# Designing a minibinder against Schistosoma japonicum thioredoxin

The target is thioredoxin from Schistosoma japonicum.

Target sequence: MNNLYYLRSNDELKALIKDETTLIIVDFFAMWCSPCRMIAPKFEELSKKYPAIFVKIDVDEFKVNKSETIETALQYDIEAVPTYVAIKGGQIVDVIVGASIENVEDMIKRWI

Starting binder, an 80-residue minibinder: NRFEKAKRFVSNIFYQKMGYLLELGEENGVDVKKTVQEEIDDHKRLIAEAEAKQSIDDLVDIFEAGIKFGKALAAEILAN

Folding the sequences together gives this model.
């Protein structure tokens, strides 16, 4: 069962968020970001462990046009990579900045 | 303020990327300090111009320039 999605547009993210009962965990990352690369396999392991929707967004590749990345960063108040955003009921309920899988798992436990 | 949030995102990501490029250069024996400093100087100038105009479109252009610079310099470093 695949509950880990790589999204490339804000429209895809908005469509996913319409499922208001399911916790959504969004990982904003970049390929050049070493802490992002090191934590990525652990994030995938969490996606197999919890009944939440896990989303990965590459800040360098998020298109159809690159202005969508700025608009998404404004909407979710993202200022650095990696950043993990918990969404439930269509609302941002929590944010973890930085590559701490322990903090990300704790966040999932708080909101699942 | 929308402009200030976008500026923080663009600048924070830019500086994270510059740190990555400096590390990548060091790991590969390529001195990129001058090239990175020149890009930082350009970034600061472009941000100040965007700020004077309060132009998010300028911030988009600055963000895109950072992507292009990062890919080009990383490729140059790894080719050696």
């Amino acid at each position: 069962m695949n509950n880990l999605y790589y999204l490339r547009s804000n429209d895809e993210l908005k469509a996913l968020i319409k499922d208001e009962t399911t916790l959504i965990i969004v990982d904003f990352f970049a390929m050049w970001c070493s802490p992002c690369r090191m934590i990525a396999p652990k994030f995938e392991e969490l996606s197999k462990k919890y009944p939440a929707i896990f989303v990965k967004i590459d800040v360098d590749e998020f298109k159809v046009n690159k202005s969508e990345t700025i608009e998404t960063a404004l909407q979710y108040d993202i200022e650095a990579v990696p950043t993990y955003v918990a969404i439930k009921g269509g609302q941002i309920v929590d944010v973890i900045v930085g590559a701490s899988i322990e903090n990300v798992e704790d966040m999932i436990k708080r909101w699942i | 303020n929308r402009f200030e949030k976008a500026k923080r995102f663009v600048s924070n990501i830019f500086y994270q990327k510059m740190g990555y490029l400096l590390e990548l250069g060091e790991e590969n024996g390529v001195d990129v300090k001058k090239t990175v400093q020149e890009e930082i100087d350009d970034h600061k100038r472009l941000i100040a111009e965007a700020e004077a105009k309060q132009s998010i479109d300028d911030l988009v252009d600055i963000f895109e320039a950072g992507i292009k610079f990062g890919k080009a310099l990383a490729a140059e470093i790894l080719a050696n």

However plausible they seem, all structures and binding effects here are computed predictions, not measurements.

## Helix 1, target W32 and the patch around target I70

Would Y20->G, in the binder's helix 1, tighten or loosen the grip on the target?

Result: Loosen it, the prediction says. Y20 lies against target W32, which glycine hardly reaches, and binder F63 also loses touch with target I70. Removing the ring probably uncovers part of the tryptophan, and glycine tends to destabilize helices. The starting binder remains the working design.

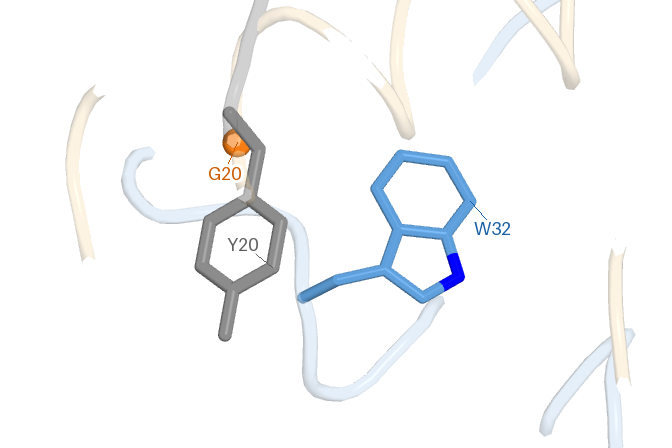
Y20->G beside target W32, with the old side chain in gray, the new one in orange and target residues in blue. Only one of the repeated predictions is pictured each time, with dashes for its possible hydrogen bonds; a bond that most other predictions lack is treated as absent in the text.

Does F9->H, also in helix 1, make the binder stick better?

Result: No, predicted binding gets worse. F9 nestles among target T69, I70, A73 and I78. Histidine keeps A73 and I78 and hydrogen-bonds to the I78 backbone, but gives up the other two, while binder N12, I13 and V60 each lose a contact. This largely nonpolar patch seems to prefer a hydrophobic ring, so F9 stays.

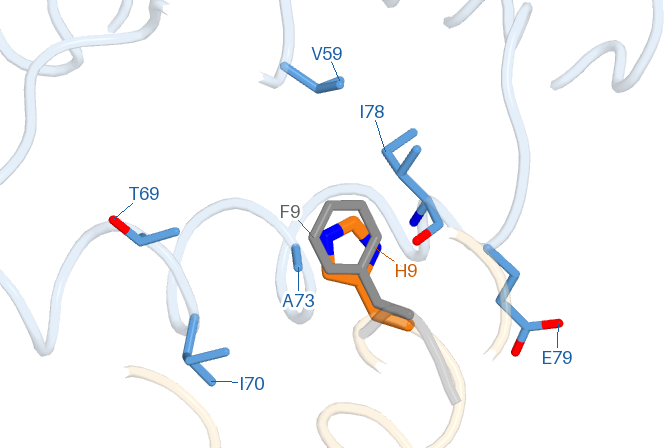
F9->H among target T69, I70, A73 and I78.

Does K17->R hurt binding?

Result: No, it is predicted to help. Both side chains reach from helix 1 to rest on target W32 and form a salt bridge with target D60, so the contacts alone do not explain the gain. Arginine's flat, charged tip may fit better between an aromatic ring and a carboxylate. This variant becomes the working design.

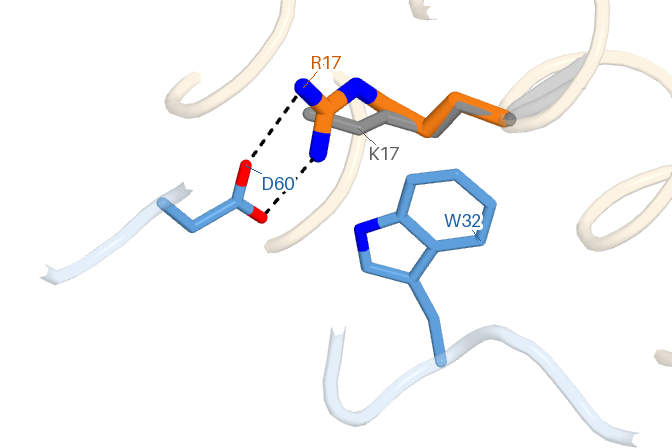
K17->R with target W32 and D60.

## Helices 1 and 3 across the target's face

Does pairing F63->L with I67->V, both in helix 3, favour binding or disfavour it?

Result: Disfavours it, in the model. F63 spans target T69 and I70, whereas leucine holds only T69. Valine, a carbon shorter than I67, scarcely meets target D60, on which the isoleucine rests. Either loss could matter, and neither substitution is kept.

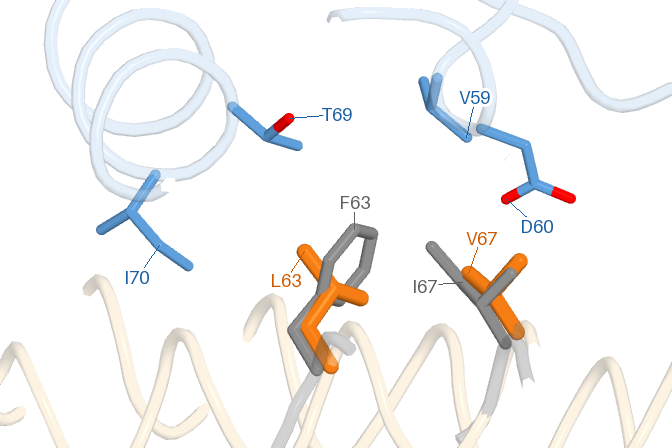
F63->L and I67->V near target D60, T69 and I70.

Would N12->H together with R17->M tighten or loosen the grip?

Result: Loosen it greatly, by prediction. N12, in helix 1, touches target E79 and hydrogen-bonds to its backbone; histidine shifts to target A80 and the V81 backbone. Methionine still lies on target W32 but has no charge to pair with D60. A new salt bridge from binder K5 to target D77 does not rescue the variant, and the blame cannot be divided between the substitutions.

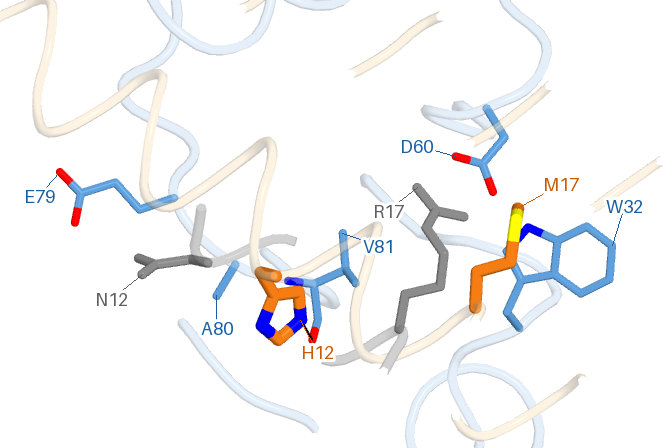
N12->H and R17->M with target W32, D60, E79, A80 and V81.

Do A6->L and Q16->R, both in helix 1, make the binder stick better?

Result: No, the pair is expected to bind worse. A6 sits against target L74, while the bulkier leucine meets I70 instead. Arginine keeps Q16's contact with target W32 and its hydrogen bond to the V81 backbone, but loses A80. Binder V60 also parts from target S67. The larger side chains may disturb a close fit, though either could be responsible.

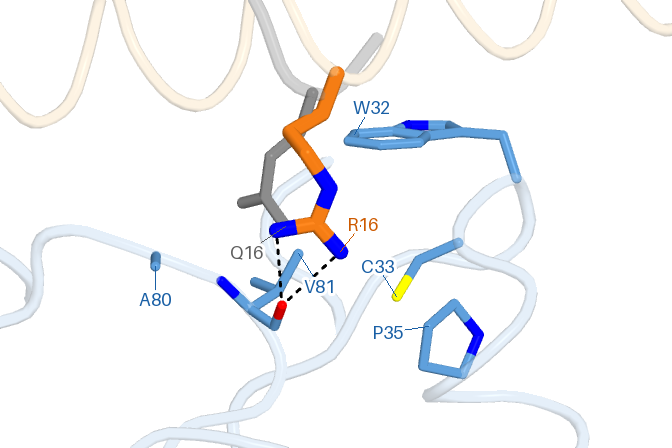
Q16->R near target W32, A80 and V81.

Does Y20->L hurt binding?

Result: Yes, predicted binding suffers badly. Tyrosine covers target W32, but with leucine the binder has no reliably modelled placement, so there are no new contacts to interpret. Since glycine also fares worse, the aromatic ring probably matters, though nothing here explains why leucine costs so much.

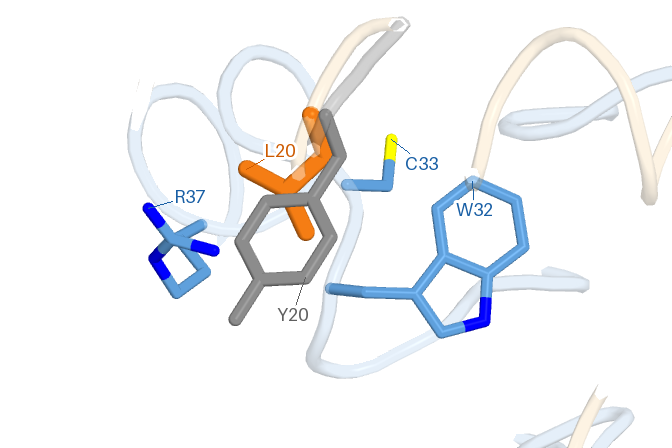
Y20->L near target W32, C33 and R37.

Does combining R8->A with F63->L favour binding or disfavour it?

Result: The prediction disfavours it. In helix 1, alanine still touches target E79 but cannot form R8's salt bridge to it. L63 again keeps target T69 and misses I70. Binder F9 loses I70 too, and a salt bridge between binder R2 and target E71 disappears. The cost of R8->A itself remains uncertain.

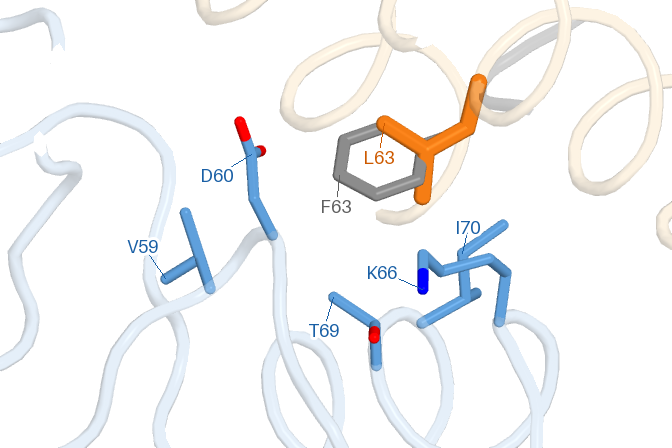
F63->L near target K66, T69 and I70.

Would Q16->V tighten or loosen the grip?

Result: Loosen it sharply, according to the model. Valine keeps target W32 but loses A80, and its side chain cannot hydrogen-bond to the V81 backbone. Binder K5 gains a salt bridge to target D77, to little avail. Arginine keeps the V81 bond and its variant suffers less, which suggests that this position needs reach and a polar tip.

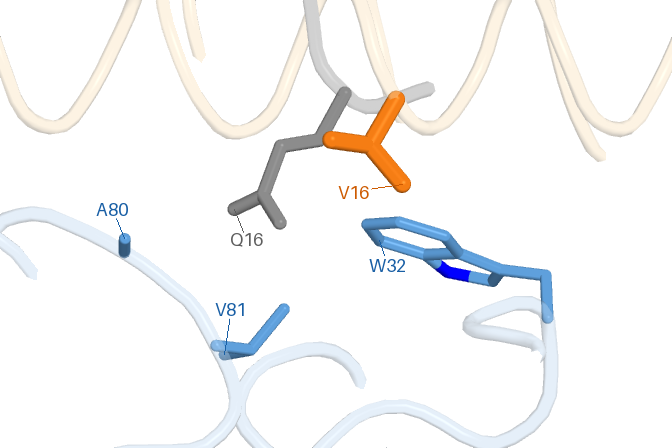
Q16->V with target W32, A80 and V81.

## Helix 3 between target D60 and I70

Does F63->L on its own make the binder stick better?

Result: No, computed binding is worse. Once more, leucine holds target T69 and lets go of I70, apparently with nothing gained in return. This substitution alone is enough to set a design back, so the earlier pairs containing it say little about I67->V or R8->A.

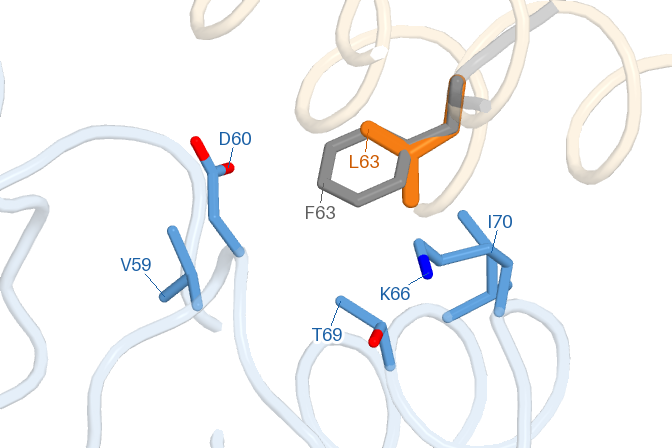
F63->L with target D60, T69 and I70.

Does F63->Y together with I67->K hurt binding?

Result: No, the prediction is that it helps. Tyrosine, like leucine, keeps target T69 and loses I70, but it adds a hydrogen bond to target D60. Lysine retains I67's packing on D60 and hydrogen-bonds to that residue's backbone. Binder R2 loses its salt bridge to target E71. Offering donors to an acidic loop plausibly outweighs the losses, although neither substitution can claim the credit alone. Both join R17 in the working design.

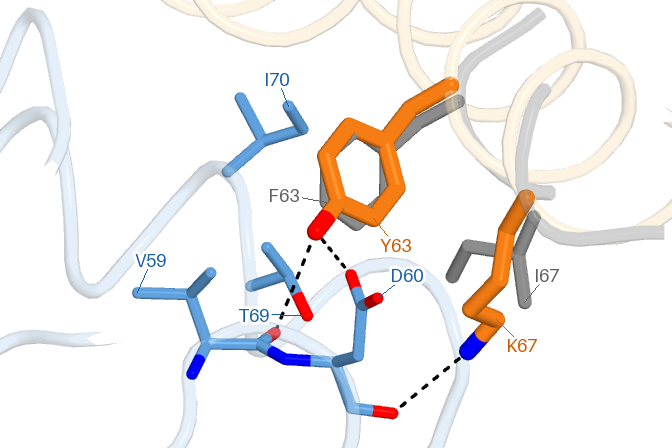
F63->Y and I67->K with target V59, D60, T69 and I70.

## Helix 1 and the contacts around target D60 and E79

Does K5->Y with R17->Y favour binding or disfavour it?

Result: Strongly disfavours it, as modelled. K5, in helix 1, only grazes target L74 and D77, and tyrosine there settles onto L74. Y17 stays on target W32 but forfeits the salt bridge to D60. In helix 3, binder V60 and E64 lose target S67 and K66, respectively. The missing charge at 17 is a likely contributor, but it is not tested alone.

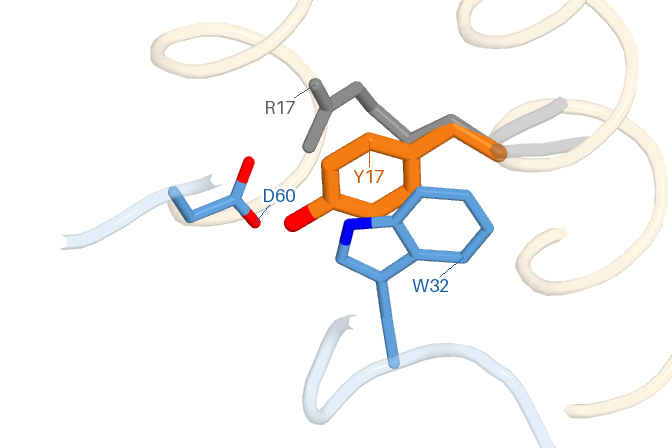
R17->Y with target W32 and D60.

Would R17->F along with K67->R tighten or loosen the grip?

Result: A much looser grip is predicted. Phenylalanine keeps target W32 without the D60 salt bridge, and R67 touches D60 without lysine's hydrogen bond to its backbone. Binder Y63 picks up target I70, which is not enough. Every variant with an uncharged residue at 17 fares far worse, suggesting that covering W32 is only half the job, though each carries a second substitution.

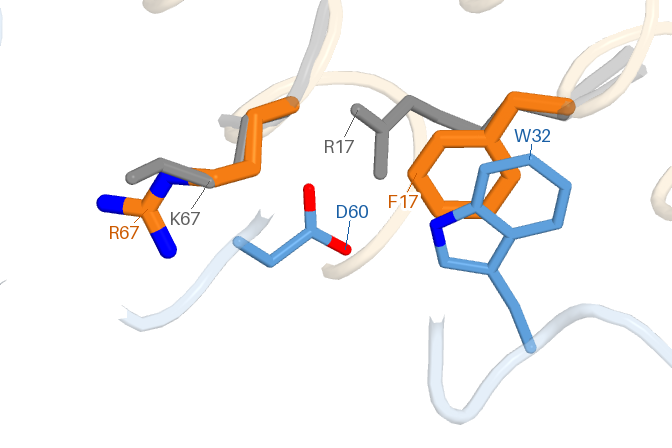
R17->F and K67->R with target W32 and D60.

Does F9->H make the current working design stick better?

Result: No, predicted binding is far worse. Here F9 touches target T69, I70, A73, I78 and E79, while histidine retains only the packing on A73 and makes a hydrogen bond to the I78 backbone. Binder R2 gains target L74, but binder I13, V60 and E64 each lose a contact. With losses in both helices, F9 appears to help seat the whole binder.

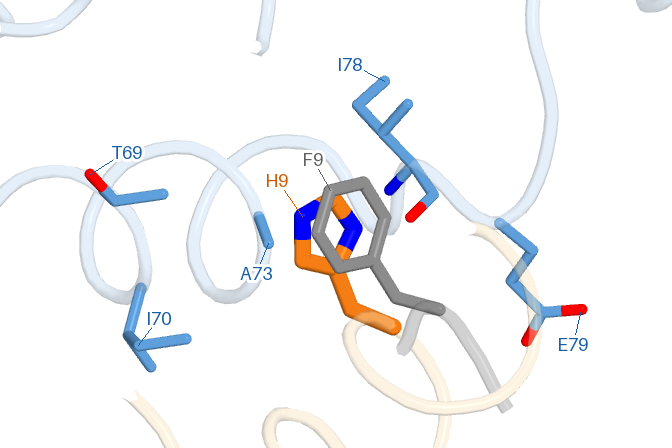
F9->H with target T69, I70, A73, I78 and E79.

Does R8->Y combined with N12->H hurt binding?

Result: Yes, severely, the model suggests. Tyrosine lies against target E79 but cannot replace R8's salt bridge. Histidine merely brushes target E79 and A80, without N12's hydrogen bond to the E79 backbone. Both polar links to E79 vanish together, which probably explains the drop without showing which matters more.

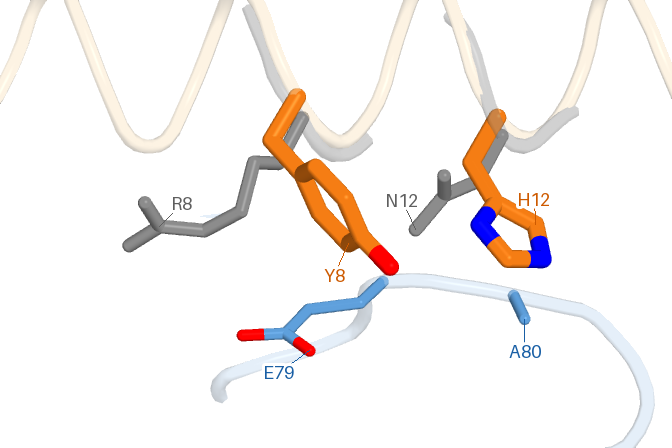
R8->Y and N12->H near target E79 and A80.

## Helices 2 and 3 and target E61

Does D42->E with K71->R favour binding or disfavour it?

Result: Favours it, by prediction. Position 42, in helix 2, makes no lasting target contact with either side chain. In helix 3, K71 has a salt bridge to target E61 in the starting binder but hardly reaches it in the working design; arginine restores that bridge. This is the likelier source of the gain, though an indirect effect of E42 cannot be excluded. Both substitutions are kept.

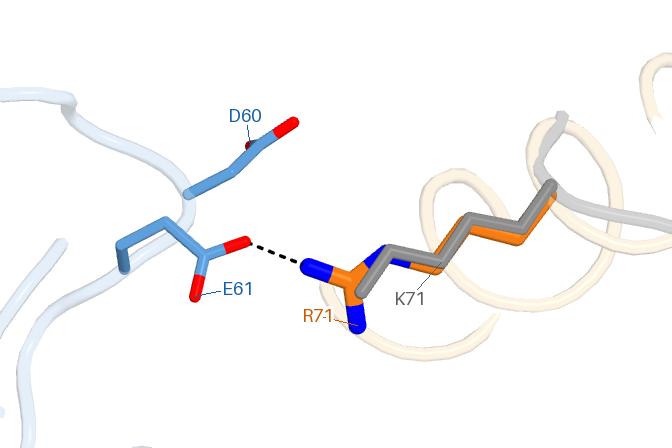
K71->R near target D60 and E61.

## What this target wants from a binder

The best design overall carries K17->R, D42->E, F63->Y, I67->K and K71->R. It is predicted to bind far better than the starting binder, with a confidently modelled interface.

Final sequence: NRFEKAKRFVSNIFYQRMGYLLELGEENGVDVKKTVQEEIDEHKRLIAEAEAKQSIDDLVDIYEAGKKFGRALAAEILAN

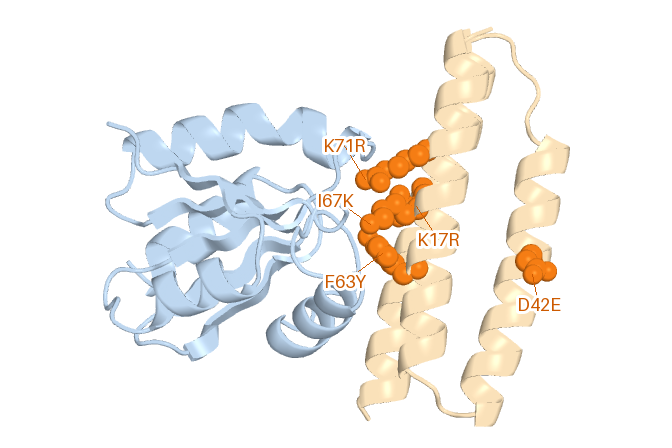
The whole final complex, with the target in pale blue, the binder in pale orange and the side chains that differ from the start as orange spheres.

The predictions favor nonpolar cover from helix 1: phenylalanine at binder position 9 for the patch around target I70, A73 and I78, and tyrosine at 20 against target W32. Binder A6 on target L74, I13 on W32, A80 and V81, and V60 on I70 complete this packing, though none is varied alone.

Along the target's E79 to V81 loop, they favor polar side chains that reach the backbone, namely binder Q16 and, less certainly, N12, with binder R8 pairing with the E79 side chain.

Around target D60 and E61, they favor positive charges and hydrogen-bond donors. R17 has the clearest support, bridging to D60 while lying on W32. Binder Y63 and K67 help as a pair, with Y63 also bonding to the target V59 backbone in the final model, and binder R71 meets E61. Nearby, binder D61 and E64 contact target K66.

The predictions argue against histidine at 9, valine at 16, glycine or leucine at 20 and leucine at 63. On evidence from paired substitutions only, they also discourage histidine at 12 and an uncharged residue at 17.